# A nanobody against a pyridoxamine 5'-phosphate oxidase putative domain-containing protein

An arginine is the most distinctive residue of this site, projecting from a strand among valines, glycines and a phenylalanine. The target is a pyridoxamine 5'-phosphate oxidase putative domain-containing protein from Actinomycetota, possibly just one domain of it. Every structure and binding outcome here was computed, and none was measured.

Target sequence: MGIAPLSIPVEPHDIGQQLHDRPFSYLITVCDGRSHVVALVPEVDGAVLRFVSTGKTSRRDVEANPFVTVVWPPSETSEYSLIADGRATVNGEGLSIVVGRAVLHRPA

Starting nanobody: QVQLQESGGGLVQAGGSLRLSCAASGSISSLNFHDWDRQAPGKQRELVATILRSGFRVYADSVKGRFTISRDNAKNTVYLQMNSLKPEDTAVYYCNAENYRSSGLVDEYWGQGTQVTVSS

In silico complex, binder last:
């Protein structure tokens, strides 16, 4: 039984430091109580995530509800996922997200 | 509940400055984001600047170096200092704020907007 915390806060502008061996993310968008999940790799710039291209459903969801979540699964070196919540805007064929909250989270 | 009210908009010559204020009716220190957006006629609304709870600031590329967002938690007020204004900065500017609940729901608060007009 480990004593490691279930959740460790991460400052949104520091999330890039957590990504060295996390090759992809899940982008989660929500519209009308329904979630849509796609596996994509964002560019990271401080607290900003940029998906240069997404599918049409992700962009339509963001136009209706800009609050999104991005999850990077655990890596070989960490049991923690990185979970980032943010506000997205449509930018061309993709999305830009300002992260407002981020945590490392492990299975209980 | 937080109510937001913008002020400080007006008419200014190109190259001039304005300071927008966003006064809140309650505490703003725990909010995850406080934002300024703008919308010009016939254009999509765009994010101009954000200040995070930590004080970290994000700016649109079009305003970097000219605009500064700041926060005074004691006065429950967020400011947008706009310098070196250009005609393309003409828009209605909205302040808004967001807070994440532990449930994952988001509380959103929006102001009514203040007009900024930059003449050449």
């Amino acid at each position: 039984m480990g004593i490691a915390p279930l959740s460790i806060p991460v400052e949104p502008h520091d999330i890039g430091q957590q990504l060295h061996d996390r090759p992809f993310s899940y982008l989660i968008t929500v519209c009308d109580g329904r979630s849509h999940v796609v596996a994509l790799v964002p560019e990271v710039d401080g607290a900003v995530l940029r998906f240069v291209s997404t599918g049409k459903t992700s962009r339509r969801d963001v136009e209706a509800n800009p609050f999104v979540t991005v999850v990077w699964p655990p890596s070989e070196t960490s049991e923690y996922s990185l979970i980032a919540d943010g506000r997205a805007t449509v930018n061309g064929e993709g999305l830009s997200i300002v992260v407002g909250r981020a945590v490392l989270h492990r299975p209980a | 509940q937080v109510q937001l009210q913008e002020s400080g908009g007006g008419l200014v010559q190109a190259g001039g400055s304005l300071r927008l204020s966003c006064a809140a009716s309650g505490s703003i220190s725990s909010l995850n984001f406080h934002d300024w957006d703008r919308q010009a006629p016939g254009k999509q609304r765009e994010l101009v600047a954000t200040i995070l709870r930590s004080g970290f600031r994000v700016y649109a590329d079009s305003v970097k170096g000219r605009f500064t967002i700041s926060r005074d938690n004691a006065k429950n007020t967020v400011y947008l200092q706009m310098n070196s204004l250009k005609p393309e900065d003409t828009a209605v500017y909205y302040c808004n704020a967001e807070n994440y609940r532990s449930s994952g729901l988001v509380d959103e608060y929006w102001g009514q907007g203040t007009q900024v007009t930059v003449s050449s």

Numbering runs sequentially along each chain, with no antibody scheme. In the starting model, the target's R87 formed salt bridges with the nanobody's D35 and D37 and a hydrogen bond with its N96. CDR1 lay over the adjoining strands, CDR2 reached toward the target's P12 and H13, and CDR3 covered the target's F67 and D85. Each step edited the template, meaning the leading design at that point, and was compared with it.

## Step 1: F33->M and D35->R

The CDR1 edits F33->M and D35->R were together predicted to be severely damaging, and the variant could not be placed reliably on the target. F33 had rested against the target's G86, R87, V98, V99 and G100, while D35 had paired with R87. Methionine lacks the flat ring, and arginine would set one positive charge against another. Either could have been responsible.

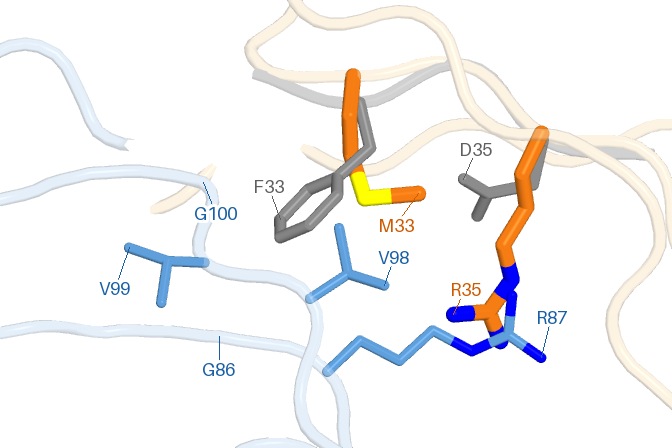
F33->M and D35->R laid onto the earlier pose near target G86, R87 and V98 to G100, with old side chains gray, new ones orange and target residues blue. Here and below, any dashes link polar atoms that lie close in one sampled model; some don't hold up in repeat predictions, and the text doesn't count them.

## Step 2: N32->F and F56->M

Combining N32->F in CDR1 with F56->M in CDR2 was predicted to make binding far worse, again with no dependable binding mode. N32 had hydrogen-bonded to the backbone of target G100, which a phenylalanine side chain cannot do. F56 had lain against the target's H13 and A47, where a flexible chain may fit less well than a ring. The two effects could not be separated.

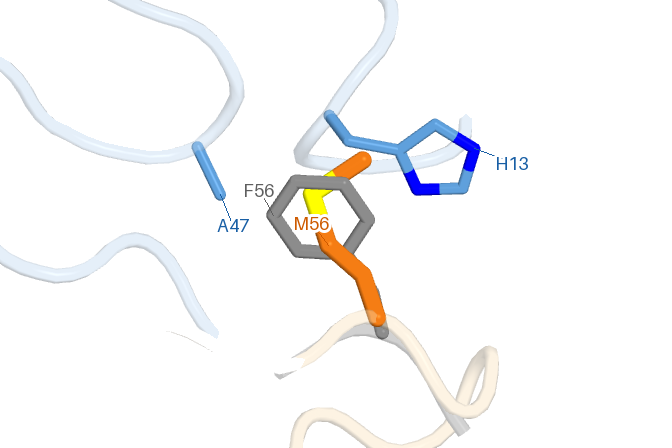
F56->M laid onto the earlier pose beside target H13 and A47.

## Step 3: D35->Y

On its own, D35->Y had a strongly negative predicted effect. The salt bridge to target R87 was no longer possible, and the modelled placement became uncertain. Tyrosine and the earlier arginine are both bulky and lack a negative charge, which suggested that this position needed a compact acid, even with D37 still present.

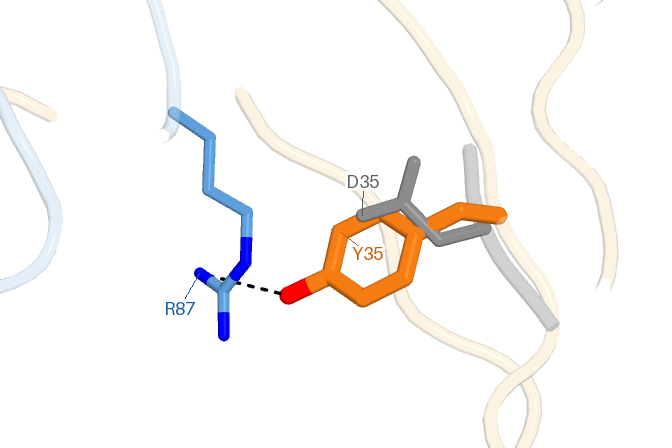
D35->Y with target R87.

## Step 4: F33->G

With F33->G, the nanobody was expected to be a much weaker binder. Glycine removed the whole side chain that had covered the target's strands from R87 across to G100, and no convincing complex emerged. Target glycines leave backbone exposed for a ring to lie on, so the edit probably removed a broad area of contact. It may also have loosened CDR1.

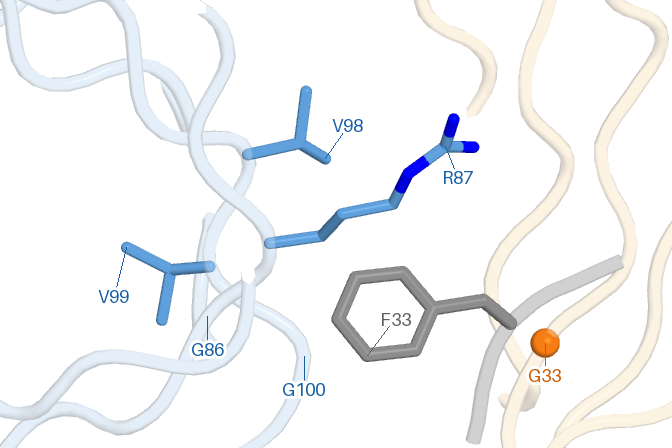
F33->G laid onto the earlier pose over target G86, R87 and V98 to G100.

## Step 5: F56->W and Y100->T

The pair F56->W and Y100->T underperformed badly in silico and left the binding orientation unresolved. In CDR3, Y100 had touched the target's D85, G100 and R101 and hydrogen-bonded to the backbone of G86. Threonine is probably too short to span that surface. Tryptophan might have crowded target H13 and A47, but the paired change could not establish that. The starting design remained the template.

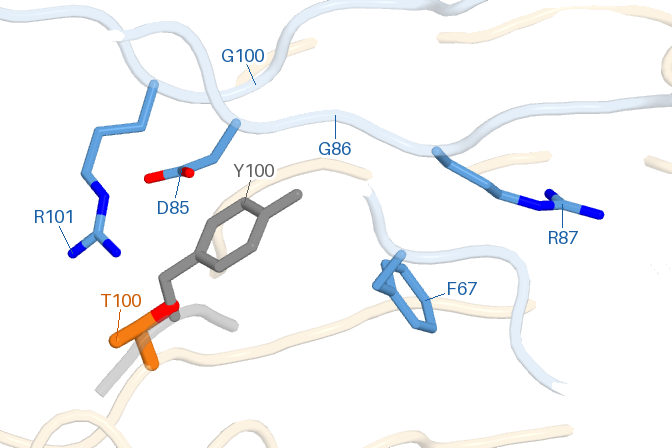
Y100->T laid onto the earlier pose among target F67, D85, G86, G100 and R101.

## Step 6: F56->Y

F56->Y was predicted to be highly advantageous, and the variant became the template. Tyrosine met the same target residues as phenylalanine had, H13 and A47, so the contacts did not explain the size of the gain. The hydroxyl may suit a partly exposed edge near the target's D45, although no new hydrogen bond was identified.

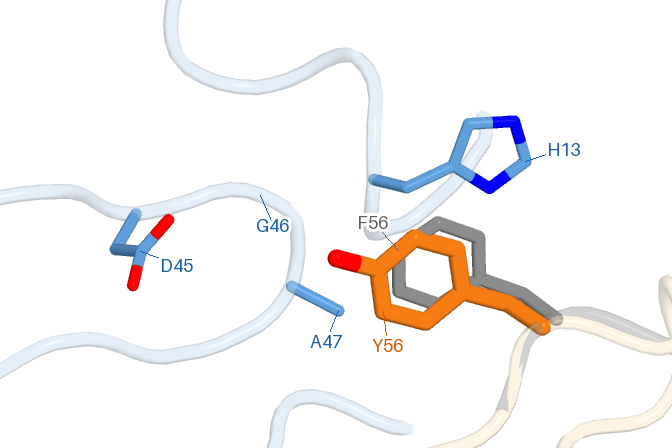
F56->Y beside target H13, D45, G46 and A47.

## Step 7: Y56->D

The predicted effect of Y56->D was strongly negative. Aspartate formed a hydrogen bond with target H13, but gave up the ring's close fit against both H13 and A47. Apparently that bond was poor compensation for the lost surface, and a negative charge near the target's D45 may have added to the cost.

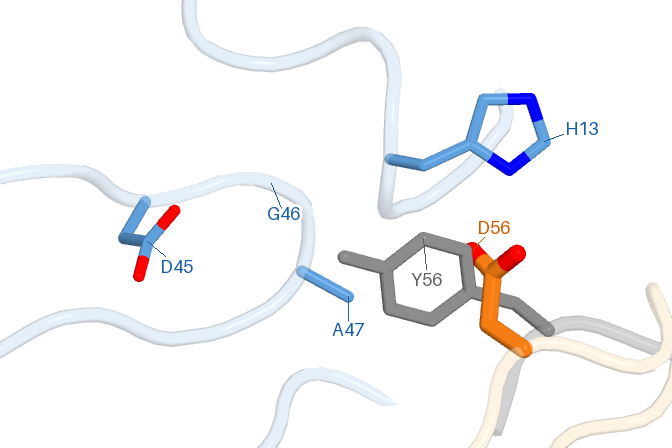
Y56->D beside target H13, D45, G46 and A47.

## Step 8: G104->T

The CDR3 edit G104->T was predicted to bind worse. Glycine had only grazed target R101, and threonine made no persistent contact. The larger changes lay elsewhere: the nanobody's T50 met target V98, its Y100 settled against G86 and its S103 hydrogen-bonded to D85, while its F33 lost touch with G86, V98 and V99. A branched residue may have reshaped the loop and shifted the nanobody at the expense of F33.

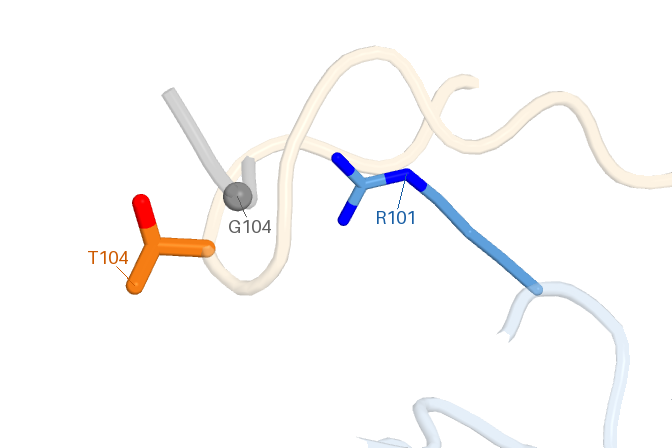
G104->T near target R101.

## Step 9: Y100->R

Y100->R was predicted to be very damaging, leaving no trustworthy model of the complex. Arginine could in principle pair with the target's D85, but it would also approach the target's R101. It replaced a ring lying against target G100, and that flat contact may have mattered more than any available charge pair.

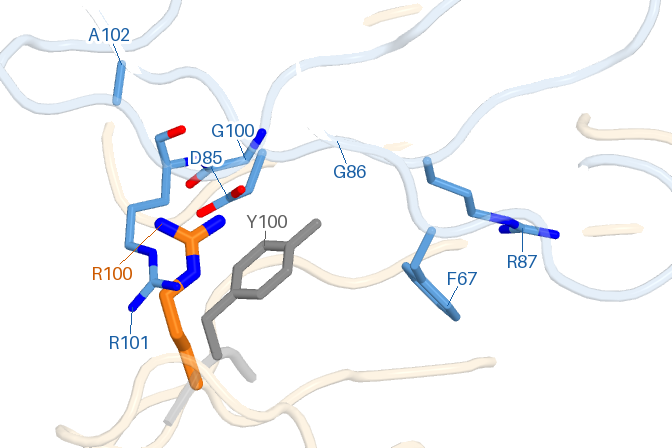
Y100->R laid onto the earlier pose among target F67, D85, G86, G100 and R101.

## Step 10: Y100->K

Y100->K likewise underperformed by a wide margin in silico, without a settled placement. Lysine is slender and flexible, with little to substitute for tyrosine's surface against the target's D85, G100 and R101. Together with the arginine result, this suggested that the nearby aspartate did not make the patch a good home for a positive charge.

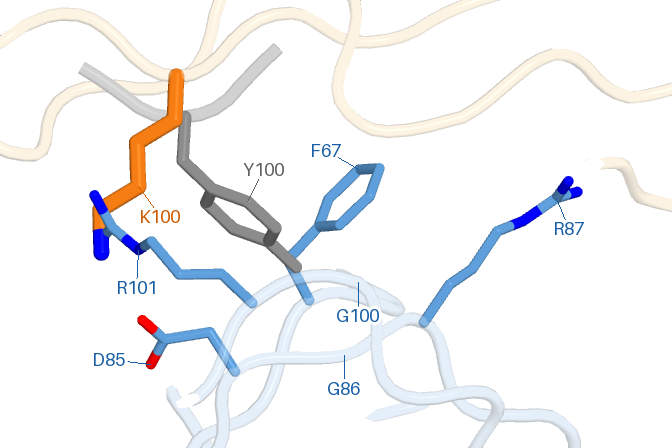
Y100->K laid onto the earlier pose among target F67, D85, G86, G100 and R101.

## Step 11: Y56->N

The Y56->N variant was expected to be a far weaker binder, and its position on the target was uncertain. Asparagine is about the size of aspartate but neutral, so charge alone was unlikely to explain step 7. Both short polar residues lacked the ring that had bridged target H13 and A47.

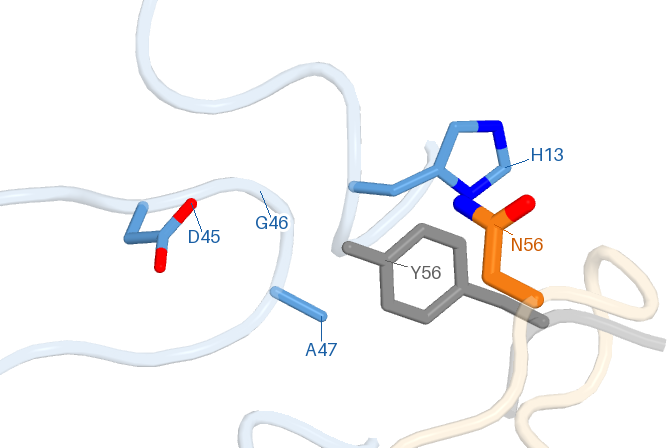
Y56->N laid onto the earlier pose beside target H13, D45, G46 and A47.

## Step 12: E98->F and S102->A

Together, the CDR3 edits E98->F and S102->A outperformed the template in silico, and both were carried forward. E98 had leaned against target F67, whereas F98 touched both F67 and R87. An aromatic ring suits such neighbors, since it can lie against another ring or an arginine's flat end. A102, like the serine before it, only brushed target R101.

Elsewhere, the nanobody's T50 reached target V98 and its W110 reached R87. Less favorably, its R45 came near the like-charged R87, and its F33 lost contact with V99. The contacts made F98 the likelier contributor, but neither edit was tested alone.

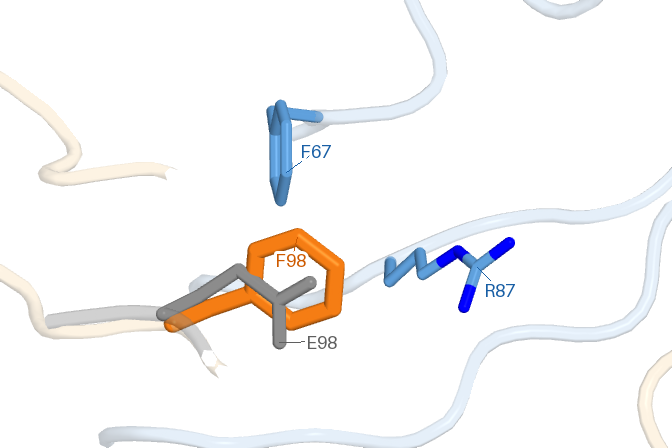
E98->F with target F67 and R87.

## Step 13: V58->M

In CDR2, V58->M was predicted to bind much worse. Valine had touched both V48 and V98 of the target, while methionine kept only V48. New contacts from the nanobody's L47 to target V98 and from its W110 to target P66 did not make up the difference. A short, branched hydrophobic side chain seemed to fit between the target valines better than a long one.

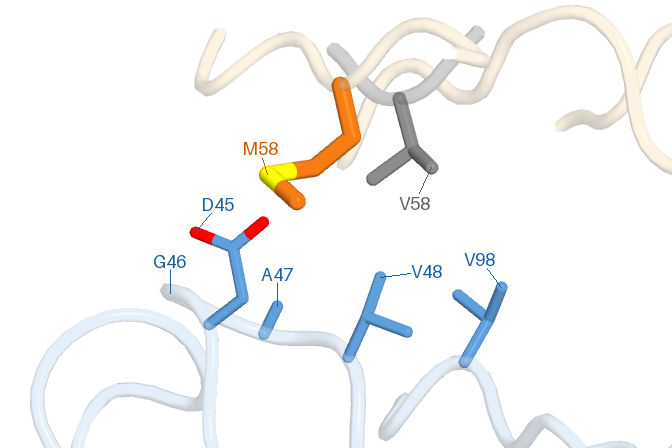
V58->M near target A47, V48 and V98.

## Step 14: Y100->F

Y100->F had a positive predicted effect and gave the new template. Removing the hydroxyl cost the hydrogen bond to the backbone of target G86, but the ring kept the target's D85, G100 and R101 and now also lay against F67 and G86. Hydrogen bonds from the nanobody's N32 to target G100, and from the backbone of its R101 to target R101, disappeared too. Broader ring contact apparently outweighed these losses, consistent with the poor predictions for arginine and lysine here.

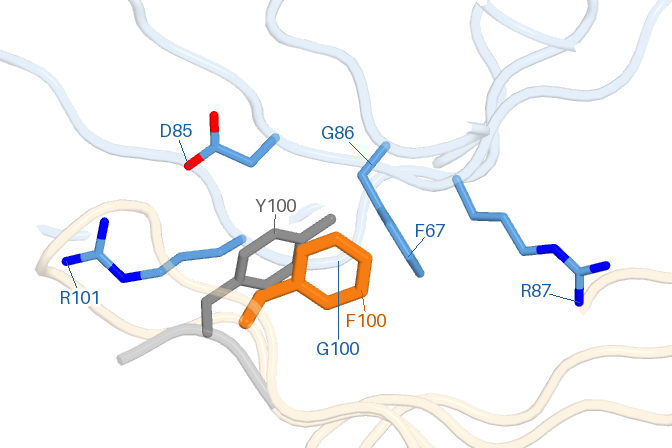
Y100->F among target F67, D85, G86, G100 and R101.

## Step 15: Y56->R

With Y56->R, the design was expected to be a weaker binder. Arginine stayed against target H13 but lost A47, and it formed no salt bridge with the nearby D45. Its long chain seemed to replace only part of the surface that tyrosine had supplied.

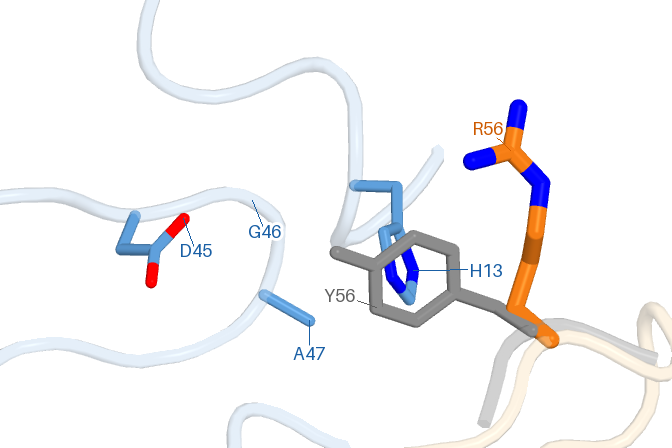
Y56->R beside target H13, D45, G46 and A47.

## Step 16: V58->T and R101->P

The combination of V58->T and R101->P was predicted to be damaging. Threonine, similar to valine in shape but more polar, kept target V48 and lost V98, as methionine had. In CDR3, proline made only glancing contact with target R101, like the arginine it replaced. The nanobody's N32 regained its hydrogen bond to target G100 and rested against it, and its Q44 bonded to target E63, yet these additions were insufficient. The cost could have come from either edit.

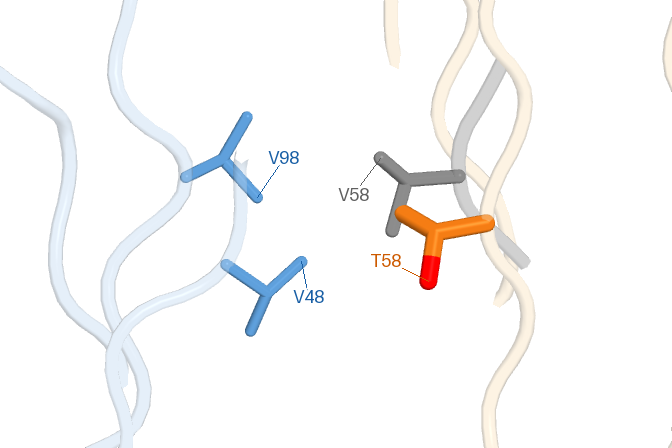
V58->T with target V48 and V98.

## Step 17: R101->P

Taken alone, R101->P also underperformed in silico. Both residues were marginal to the interface, just skimming target R101, so the contacts offered no explanation. Proline may have constrained the backbone next to the nanobody's F100. Because this edit carried a cost by itself, step 16 could not show that threonine at position 58 was harmful.

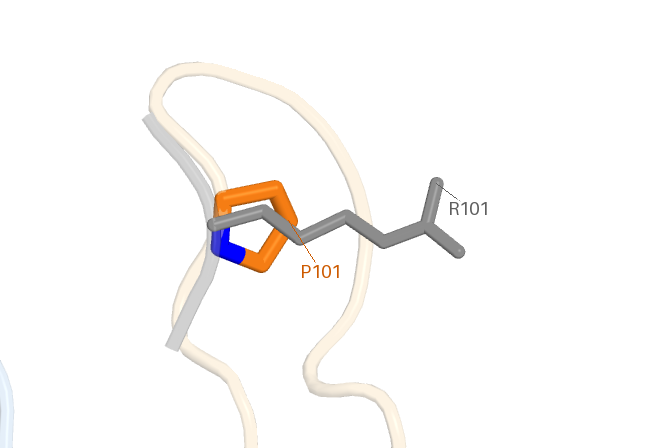
R101->P in the nanobody, with no target residue close enough to be drawn.

## Step 18: Y56->A

The predicted effect of Y56->A was negative, and the template stood. Alanine scarcely reached target H13 and lost A47, again suggesting that the ring supplied useful surface. The penalty was milder than for aspartate or asparagine, although those had been tested on an earlier template.

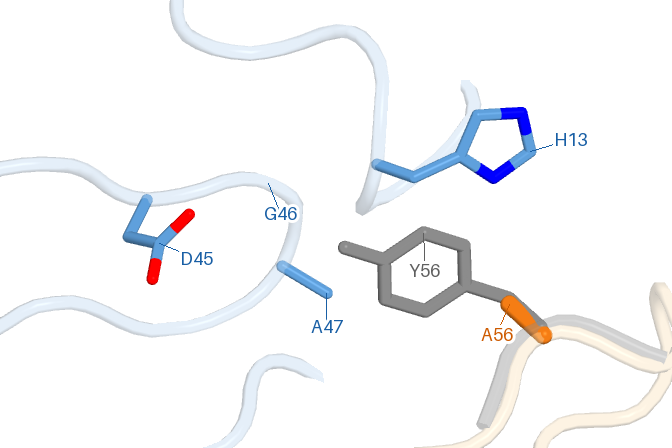
Y56->A beside target H13, D45, G46 and A47.

## The resulting design

The best design was the one from step 14, carrying F56->Y, E98->F, Y100->F and S102->A. It was predicted to bind far better than the starting nanobody, and its interface was modelled with confidence.

Final nanobody: QVQLQESGGGLVQAGGSLRLSCAASGSISSLNFHDWDRQAPGKQRELVATILRSGYRVYADSVKGRFTISRDNAKNTVYLQMNSLKPEDTAVYYCNAFNFRASGLVDEYWGQGTQVTVSS

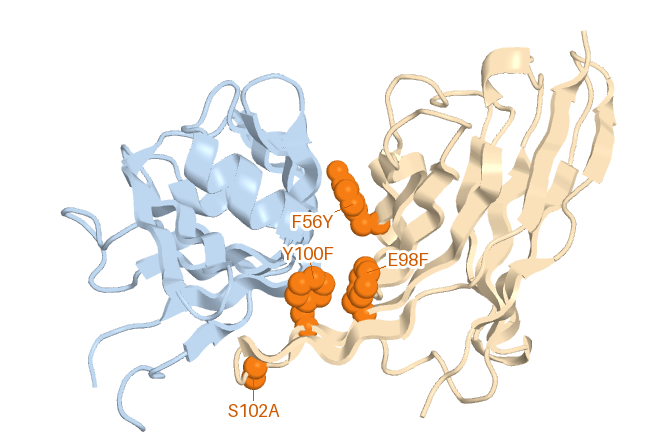
The whole final complex, with the target pale blue, the nanobody pale orange and the side chains that differ from the start as orange spheres.

## What this target wants from a binder

The predictions favored surrounding the target's R87 with acids and aromatic rings. The nanobody's D35 and D37 supplied the salt bridges, while its F33, F98 and W110 lay against the arginine, with F33 extending over target V98 to G100. Of these positions, 33 and 35 had direct support from single edits. F98 was favored only together with A102, and D37 and W110 were never varied.

On either side, the models preferred well-fitted rings to additional hydrogen bonds. Nanobody position 100 did best as phenylalanine, covering the target's F67, D85, G86, G100 and R101. Position 56 did best as tyrosine, spanning target H13 and A47. At position 58, valine bridged target V48 and V98. The unedited T50, L52, V106 and E108 completed the interface against target V98, P12 and F67.

The predictions argued against removing the acid at nanobody position 35 or the ring at 33, putting small or charged residues at 56, putting basic residues at 100, or lengthening 58 to methionine. They also disfavored proline at 101 and threonine at 104, which suggests that the shape of CDR3 matters even where it makes little contact with the target.